The target was the putative DNA-binding domain-containing protein from Paracoccaceae.

Target sequence: MSAPEQSAFRAALLDPTCPVPEGLGDGRGGAAGRRFDVYRNNVASSLAGALVEGFPTLCRLIGEANLHRLAQPFLRAHPPRDQRIFRYGAALPDYLAAQRALDSMPWLPDIARLDLALRSAYHAADAAPIDPAHLAALSPEDLASARLHFAPSLRLLTSDWPLHDIWRKAWQADAPQPGAAAQHILITRPDFDPVPTPLTPSASRLLRALLDGAPAGVALTDDAEVAAFTDLLSRLLAARAVTGVTIEHPQNAETLP

Starting minibinder sequence: MSLKEEFLELFQSFVSRVFEKKEKGEELTEEEIEEMFKKFFEMIKKFSIKESVILYFKFVIFYLVVKEEFGEGEVEKKIERIFEKFLERR

The two are predicted to dock like this:
Amino acid sequence: MSAPEQSAFRAALLDPTCPVPEGLGDGRGGAAGRRFDVYRNNVASSLAGALVEGFPTLCRLIGEANLHRLAQPFLRAHPPRDQRIFRYGAALPDYLAAQRALDSMPWLPDIARLDLALRSAYHAADAAPIDPAHLAALSPEDLASARLHFAPSLRLLTSDWPLHDIWRKAWQADAPQPGAAAQHILITRPDFDPVPTPLTPSASRLLRALLDGAPAGVALTDDAEVAAFTDLLSRLLAARAVTGVTIEHPQNAETLP
Amino acid sequence: MSLKEEFLELFQSFVSRVFEKKEKGEELTEEEIEEMFKKFFEMIKKFSIKESVILYFKFVIFYLVVKEEFGEGEVEKKIERIFEKFLERR
């Protein structure tokens, strides 16, 4: 099959309105459309299954039947552009945000973003955490100037919604009802599976500063946030999310692992 | 002795105690861990807010040293519970 024929075949599999490619008959004429429709349905079922597997929190919140129902028009609007089907669904959060029928659950796009972020963290590269003893040896002055380096698996997800409470309720039916306060999510991978934990907006802002390279002694700008900063640092280190430090001296730059 | 020097001596003393107990095959009791954490918090409160940030960072590092050397199974959970108790006080 030539490259143009492979492209036409792929398009027909993914779009039920696309004509059946010529040359895909079963030797019986006329009947090729029905046999090709069986193939097209199998591919659509595989992609819908990939969405169910790739968006497990979303699936728990709206139900598998509703996610399958959503998958059909989503597949038409966003056909796969990459042969790596396991990456399929990156457009789903924005697609959900555009659906007026879902306006009663305005947090659904952020839940889909959470499922994507967890998947991304799961597949991220490994990195060894910094040895706490090496950190203990650093002077307070060196720590104040330290730029922290983070594991490739670390993710920060911002949200206007109580996103962690909603996530927890999806996985634990007897969890408390979600509160009203915005929650951001820190994703870490201390062992094998990513772990989502809630952050307040202030803790999230502090983490963003550290991610942008602010030295540890500079990231905190509001005395009211000392407790949030201490908690954030403890969680990052405990979750094996800090992999090294770079210490800058005024006259010379030095890097420490 | 200055307040900063007192903090650094306390920090070094407690780090040394942790490693000495580990080398001897001894355990840190829940009460010992709580005492050490309490002393860090009480001393850090004597510093300005700007100075205290880095001292809280060193307190977190001490907590991780304790977890690395003694944190296994149920002991790890006890260490975490004590640390969280101090975080709740803020």
């Amino acid at each position: 099959m030539s490259a143009p024929e492979q492209s036409a075949f792929r398009a027909a599999l993914l779009d039920p309105t696309c004509p059946v490619p010529e040359g895909l008959g079963d030797g019986r004429g006329g009947a090729a459309g029905r046999r090709f429709d069986v193939y097209r349905n199998n591919v659509a079922s595989s992609l819908a299954g990939a969405l169910v597997e790739g968006f497990p929190t979303l699936c728990r919140l709206i139900g598998e039947a509703n996610l399958h129902r959503l998958a059909q028009p989503f597949l038409r609007a966003h056909p796969p552009r990459d042969q790596r089907i396991f990456r399929y669904g990156a457009a789903l959060p924005d697609y959900l945000a555009a659906q007026r029928a879902l306006d009663s659950m305005p947090w659904l796009p952020d839940i889909a973003r959470l499922d994507l972020a967890l998947r991304s963290a799961y597949h991220a590269a490994d990195a060894a955490p910094i040895d706490p003893a090496h950190l203990a040896a650093l002077s307070p002055e060196d720590l104040a100037s330290a730029r922290l380096h983070f594991a490739p698996s670390l993710r920060l997800l911002t949200s206007d919604w109580p996103l962690h409470d909603i996530w927890r309720k999806a996985w634990q039916a007897d969890a408390p009802q979600p509160g009203a306060a915005a929650q951001h999510i820190l994703i870490t991978r201390p062992d094998f599976d990513p772990v989502p934990t809630p952050l307040t907006p202030s803790a999230s802002r502090l983490l963003r500063a550290l991610l942008d390279g602010a030295p540890a002694g500079v990231a905190l700008t509001d005395d009211a946030e000392v407790a949030a900063f201490t908690d954030l640092l403890s969680r990052l280190l405990a979750a094996r999310a800090v992999t090294g430090v770079t210490i800058e001296h005024p006259q010379n730059a030095e890097t420490l692992p | 002795m200055s307040l900063k020097e007192e903090f650094l001596e306390l920090f070094q003393s407690f780090v040394s105690r942790v490693f000495e107990k580990k080398e001897k095959g001894e355990e840190l009791t829940e009460e010992e861990i709580e005492e050490m954490f309490k002393k860090f918090f009480e001393m850090i409160k004597k510093f300005s807010i700007k100075e205290s940030v880095i001292l809280y960072f060193k307190f977190v590092i001490f907590y991780l040293v304790v977890k690395e050397e003694f944190g296994e199974g149920e002991v790890e959970k006890k260490i975490e519970r004590i640390f969280e108790k101090f975080l709740e006080r803020r």

Every structure and every effect on binding described here came from a model's assessment of the interface, and none was measured.

## Design 1: V60T

The binder's Val60, on helix 3, rested against the target's Ser234. Carrying V60T, the binder was predicted to attach about as firmly as before, so the starting design remained the incumbent, the best so far. Thr60 kept the same contact. Threonine has nearly valine's shape, and its hydroxyl apparently added little.

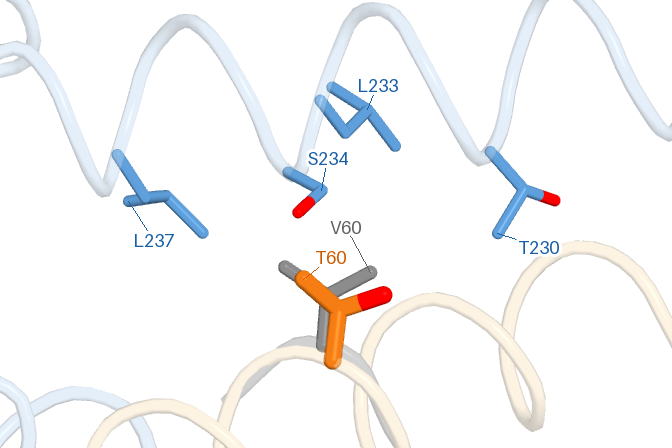
V60T beside target Thr230, Leu233, Ser234 and Leu237, with the old side chain gray, the new one orange and target residues blue. Only one of the repeated predictions is pictured each time, with dashes for its possible hydrogen bonds; only those that persist from model to model count as bonds in the text.

## Design 2: F57L and V65Y

On binder helix 3, Phe57 sat among the target's Leu143, Leu148, Ala216 and Leu233, while Val65 touched target Pro132. Predicted binding after F57L and V65Y was far weaker, and both were dropped. The model could no longer place the binder reliably. Leucine may have underfilled the hydrophobic pocket, or tyrosine crowded the proline, but the two effects could not be separated.

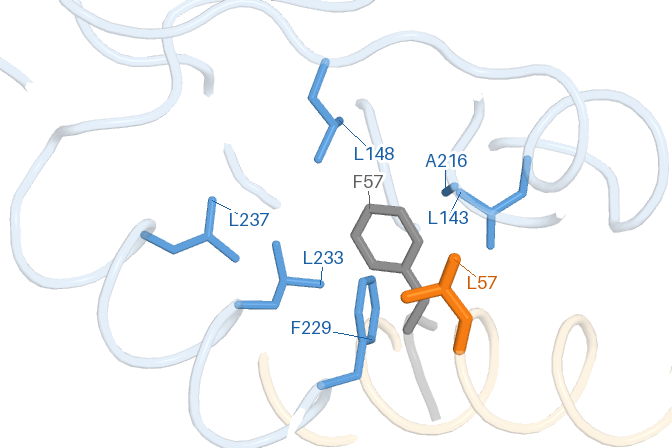
F57L among target Leu143, Leu148, Ala216 and Leu233.

## Design 3: S52K

The binder's Ser52, also on helix 3, had no consistent partner on the target. According to the model, S52K likely diminished binding, and the incumbent stayed. The variant had no dependable docked position, and with no serine contact to lose, the contacts left the decline unexplained.

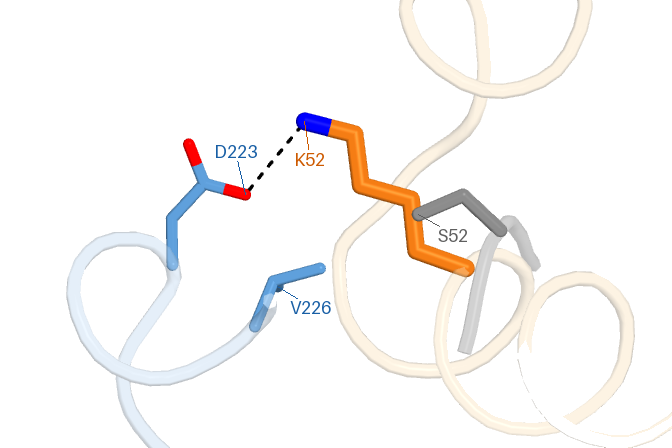
S52K near target Asp223 and Val226.

## Design 4: I49A and R90Q

The binder's Ile49, on helix 3, leaned on target Asp223, and its terminal Arg90 lay against target Ala227. The binder bearing I49A and R90Q was expected to stick about as well as the incumbent, which was retained. Ala49 still reached the aspartate, whereas Gln90 made no lasting contact. Neither original side chain seemed essential.

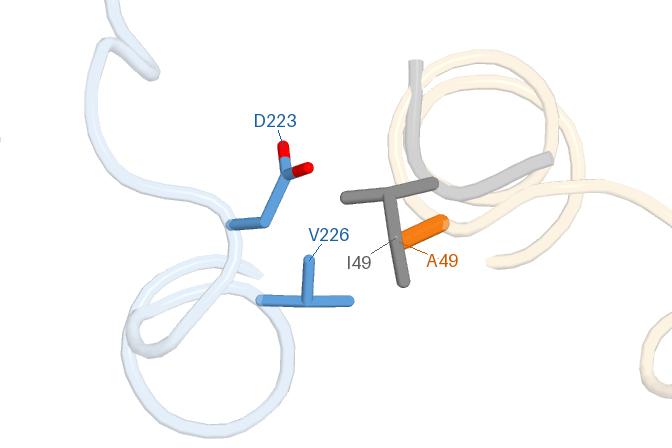
I49A beside target Asp223 and Val226.

## Design 5: F11I

Phe11, on binder helix 1, packed against the target's Ala136. Against the incumbent, F11I lost heavily on predicted binding and was discarded. No trustworthy arrangement of the complex emerged. The shorter, branched isoleucine may have failed to reach the target, or to support the binder's own helices as the ring had.

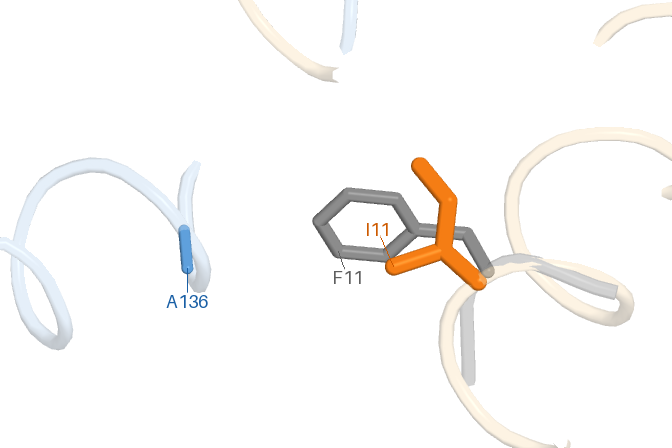
F11I next to target Ala136.

## Design 6: L64F

Leu64, on binder helix 3, touched the target's Pro132, Leu237 and Ala238. Introducing L64F raised the computed affinity, and this design became the incumbent. Phe64 kept those partners and also reached target Ser234. The broader ring probably covered this mostly nonpolar patch more fully, burying surface that leucine had left open to water.

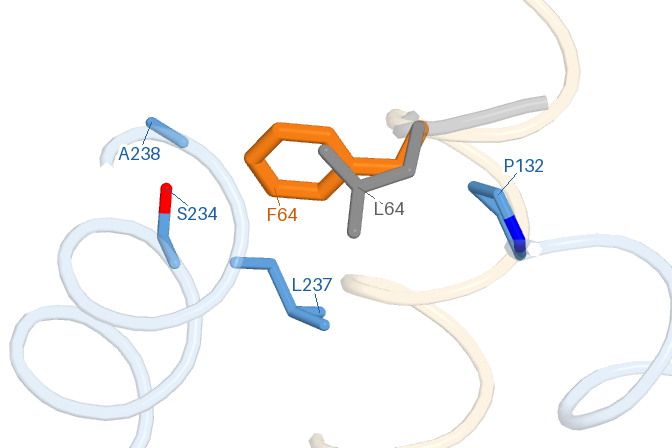
L64F against target Pro132, Ser234, Leu237 and Ala238.

## Design 7: K4N and F57M

The binder's Lys4, on helix 1, formed a salt bridge with target Glu141, and its Phe57 occupied the target's leucine-lined pocket. Carrying K4N and F57M, the binder was predicted to attach far less firmly, so neither swap was kept. Its position on the target became uncertain. Both designs that replaced Phe57 had now fared badly, hinting that the pocket suited a rigid ring, although each included another swap that could have been responsible.

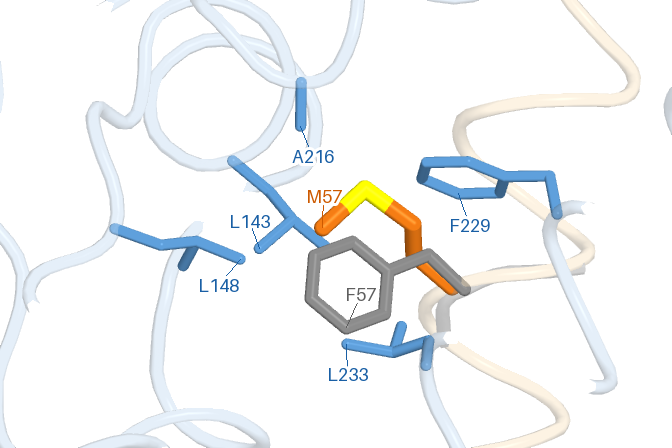
F57M among target Leu143, Leu148, Ala216, Phe229 and Leu233.

## Design 8: I61K

Ile61, on binder helix 3, nestled against the target's Leu135, Ala136 and Leu143. Modelled binding after I61K was far weaker, and the incumbent stood. The model found no convincing way to seat the variant. Lysine would have had to shed water from its charged tip to sit among these nonpolar side chains, a likely source of the loss.

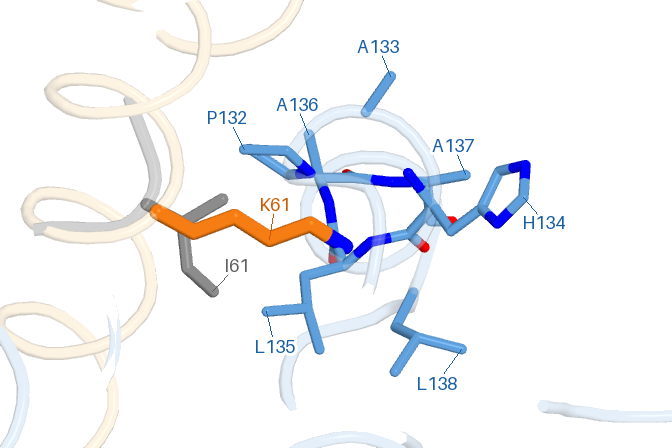
I61K laid onto the earlier design's pose, near target Pro132, Leu135, Ala136 and Leu138.

## Design 9: L8H

Leu8, on binder helix 1, lay against Pro140 of the target. From what the model said, L8H likely enhanced binding greatly, and it joined L64F in the incumbent. His8 touched target Ser139 instead, while the binder's Leu55 took up contact with the proline. A polar ring may have suited the serine's surroundings and let the helices settle differently, though these modest shifts only partly explained so large a gain.

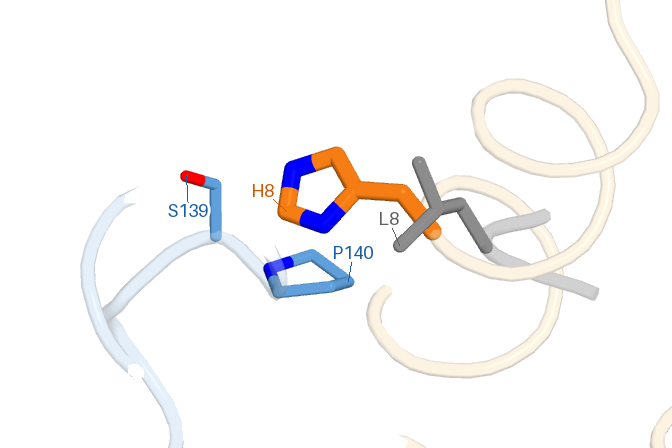
L8H beside target Ser139 and Pro140.

## Design 10: H8Q and F83N

The binder's His8 met target Ser139, and its Phe83, on helix 4, met target Ser234. The binder bearing H8Q and F83N was predicted to stick far worse than the incumbent and was set aside. Gln8 shifted to target Pro140, and Asn83 held no steady contact. Binder Tyr56 and Val60 gained packing on target Thr230, and Val60 on target Leu233, evidently without compensating. Losing either ring could have done the damage.

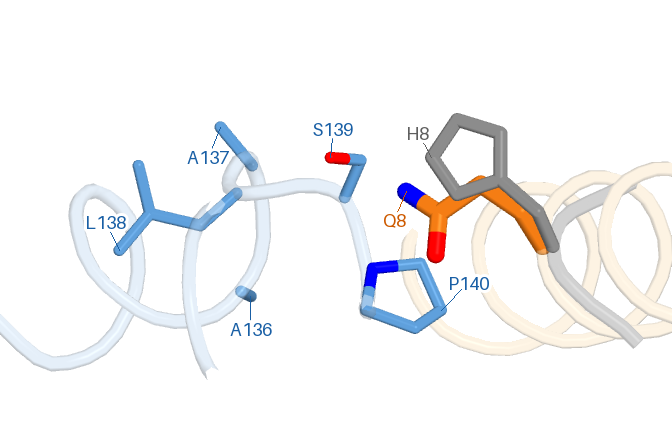
H8Q alongside target residues Ala136 through Pro140.

## Design 11: I49V

In the incumbent, Ile49 now touched the target's Thr221 and Asp223. Against that design, I49V likely tied on computed binding and was not adopted. Val49 met target Asp222 instead, and binder Tyr56 picked up target Thr230. These polar neighbors probably offered little reward for isoleucine's extra carbon.

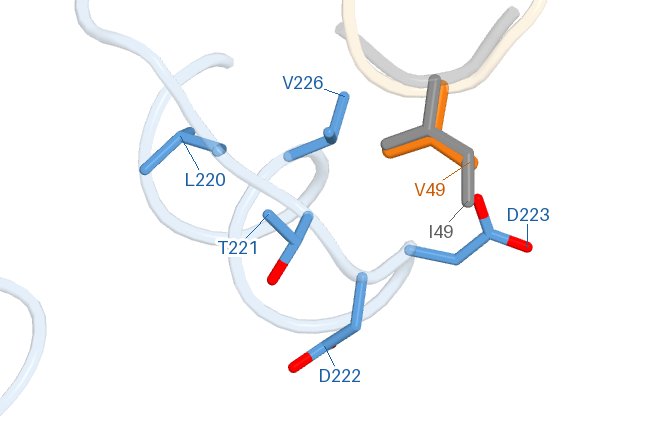
I49V near target Thr221, Asp222 and Asp223.

## Design 12: I49P

The same binder isoleucine, beside target Thr221 and Asp223, was swapped for proline. Introducing I49P left the predicted affinity about level and the incumbent unchanged. Pro49 retained the aspartate contact. Proline often disrupts helices, but it was probably tolerated here because the position lay near the start of helix 3, where a backbone amide hydrogen is dispensable.

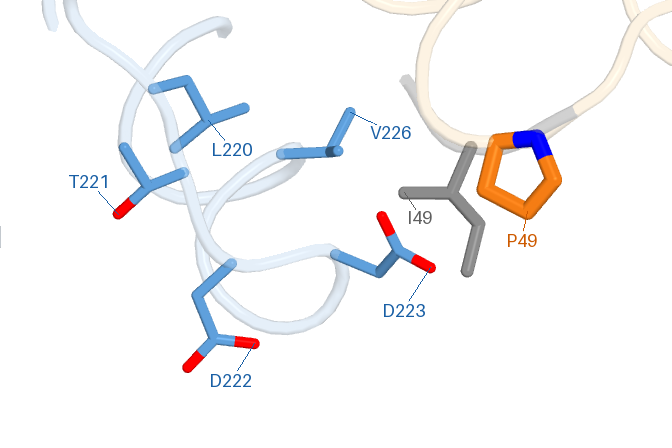
I49P near target Thr221, Asp223 and Val226.

## Design 13: F83H

The binder's Phe83, which rested on target Ser234, was this time changed alone. Carrying F83H, the binder was expected to attach less firmly, so phenylalanine stayed. His83 only grazed the serine. Its smaller, more polar ring probably packed less well, a reminder that a polar target residue need not favor a polar partner.

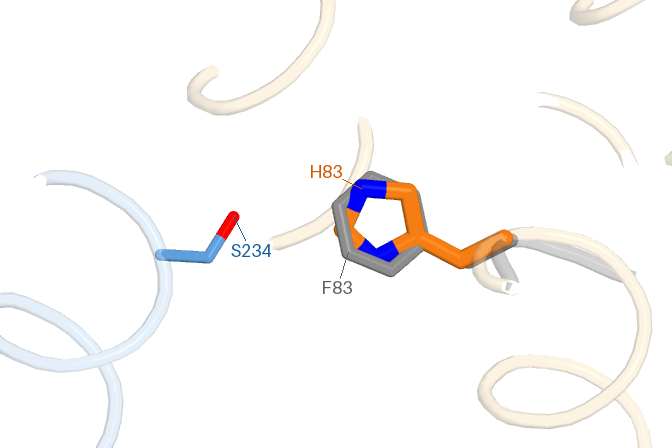
F83H opposite target Ser234.

## Design 14: S52K and R90M

The binder's Ser52 still lacked a regular partner, while its Arg90 touched the target's Ala227 and Thr230. Predicted binding after S52K and R90M was stronger, and both entered the incumbent. Lys52 formed a salt bridge with target Asp223, and Met90 added target Val226 to arginine's contacts. Binder Ile54 also gained target Ala216, and binder Tyr56 gained target Thr230.

Charge pairing and nonpolar packing were both plausible contributors. Since S52K alone had hurt the starting design, any benefit from lysine presumably depended on Met90 or on the swaps adopted in between.

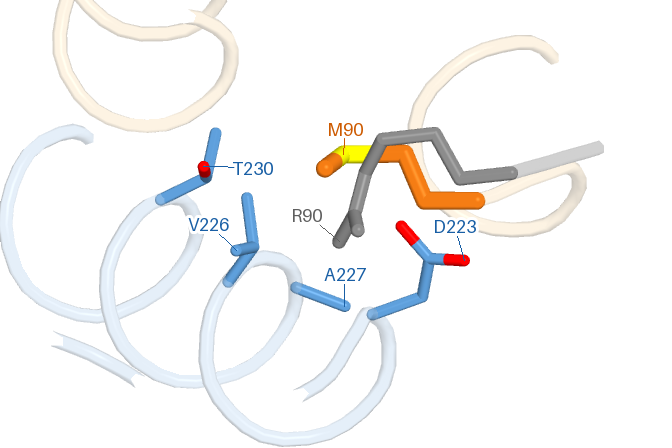
R90M beside target Val226, Ala227 and Thr230.

## Design 15: K4Y

By now the binder's Lys4 only brushed target Glu141. By the model's account, K4Y likely had little effect on binding, and lysine was retained. Tyr4 lay on target Pro140 and hydrogen-bonded to the glutamate's backbone, while binder Ile49 gained target Leu220 and Val226. These added contacts may have been too peripheral to matter.

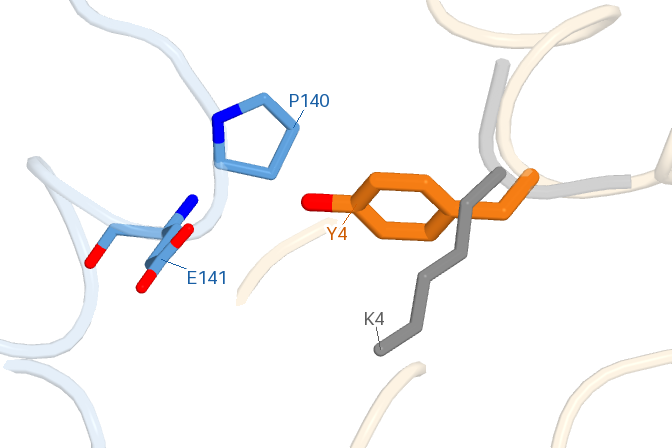
K4Y beside target Pro140 and Glu141.

## Design 16: K4E and I61A

The binder's Lys4 sat at the edge of target Glu141, and its Ile61 pressed on target Leu135, Ala136 and Leu143. With K4E and I61A, the binder was modelled as sticking far worse than the incumbent, and both were rejected. Glu4 put a negative charge near the target's glutamate, and Ala61 fell short of target Leu143. Other contacts rearranged, and binder Lys52 lost its salt bridge. Repulsion, a gap in the packing, or both could have been the cause.

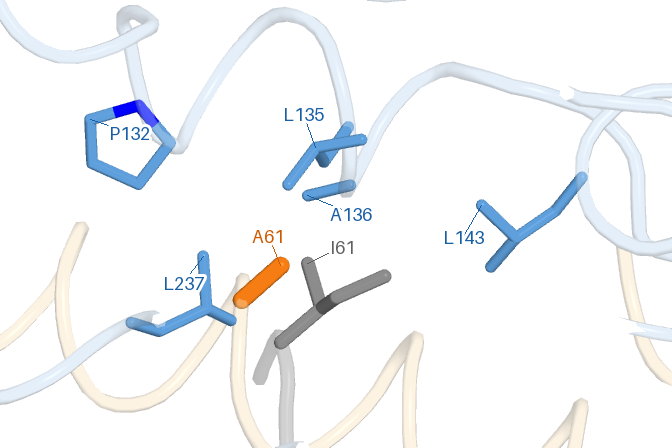
I61A among target Leu135, Ala136 and Leu143.

## Design 17: F83M and L87G

On binder helix 4, Phe83 contacted target Ser234, and Leu87 skimmed target Thr230 and Ser234. Against the incumbent, F83M with L87G lost by a wide margin on predicted binding and was not carried forward. Neither new residue stayed in touch with the target. Binder Lys52 again lost its salt bridge, and binder Ile49 left target Thr221 and Asp222. Removing the ring may have cost packing, and flexible glycine may have loosened the helix.

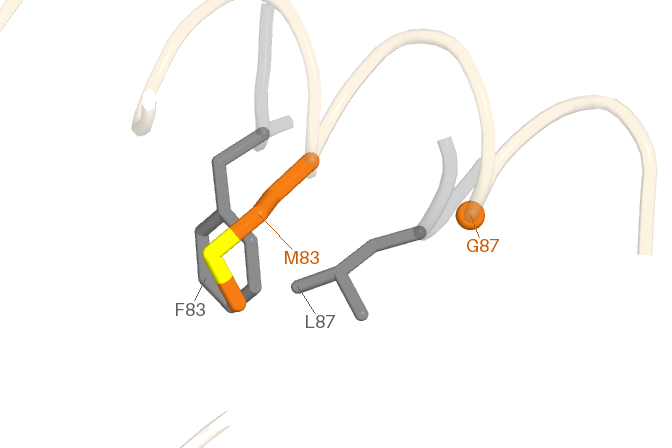
F83M and L87G, with the old binder laid onto the new pose and no target residue near enough to draw.

## What the predictions favored

The best overall was design 14, which combined L8H, S52K, L64F and R90M. It ranked far above the start in predicted binding, with a confidently modelled interface.

Its sequence: MSLKEEFHELFQSFVSRVFEKKEKGEELTEEEIEEMFKKFFEMIKKFSIKEKVILYFKFVIFYFVVKEEFGEGEVEKKIERIFEKFLERM

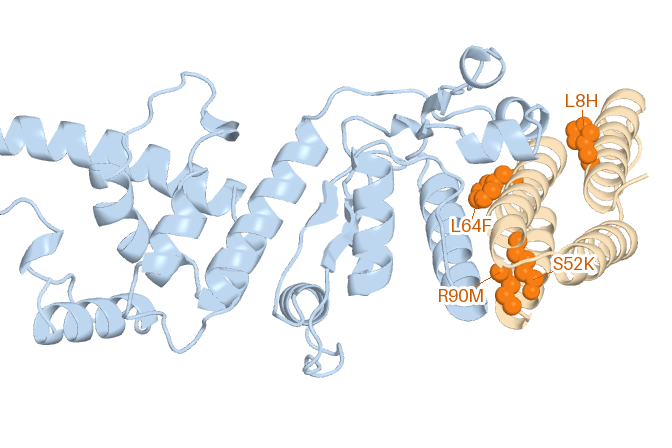
The whole final complex, with the target pale blue, the binder pale orange and side chains differing from the start as orange spheres.

The predictions favored a largely hydrophobic face on binder helix 3: Phe57 in the target's leucine-lined pocket, a substantial nonpolar side chain at 61, and phenylalanine over leucine at 64. Binder Val53, Ile54 and Tyr56 extended that face, and binder Lys58 hydrogen-bonded to the backbone of target Ala136 and Leu138, though these positions were never varied.

Around that core, the preferred binder had phenylalanine at 11 and 83, histidine at 8, and Lys52, facing target Asp223, in combination with Met90. Position 49 accepted several smaller side chains, 60 accepted threonine, and 4 accepted tyrosine.

The predictions argued against lysine at binder position 61 and against giving up the phenyl ring at 11 or 83. Less certainly, because the evidence came from paired swaps, they also discouraged replacing Phe57, shrinking Ile61, putting glycine at 87, or placing a negative charge beside the target's Glu141.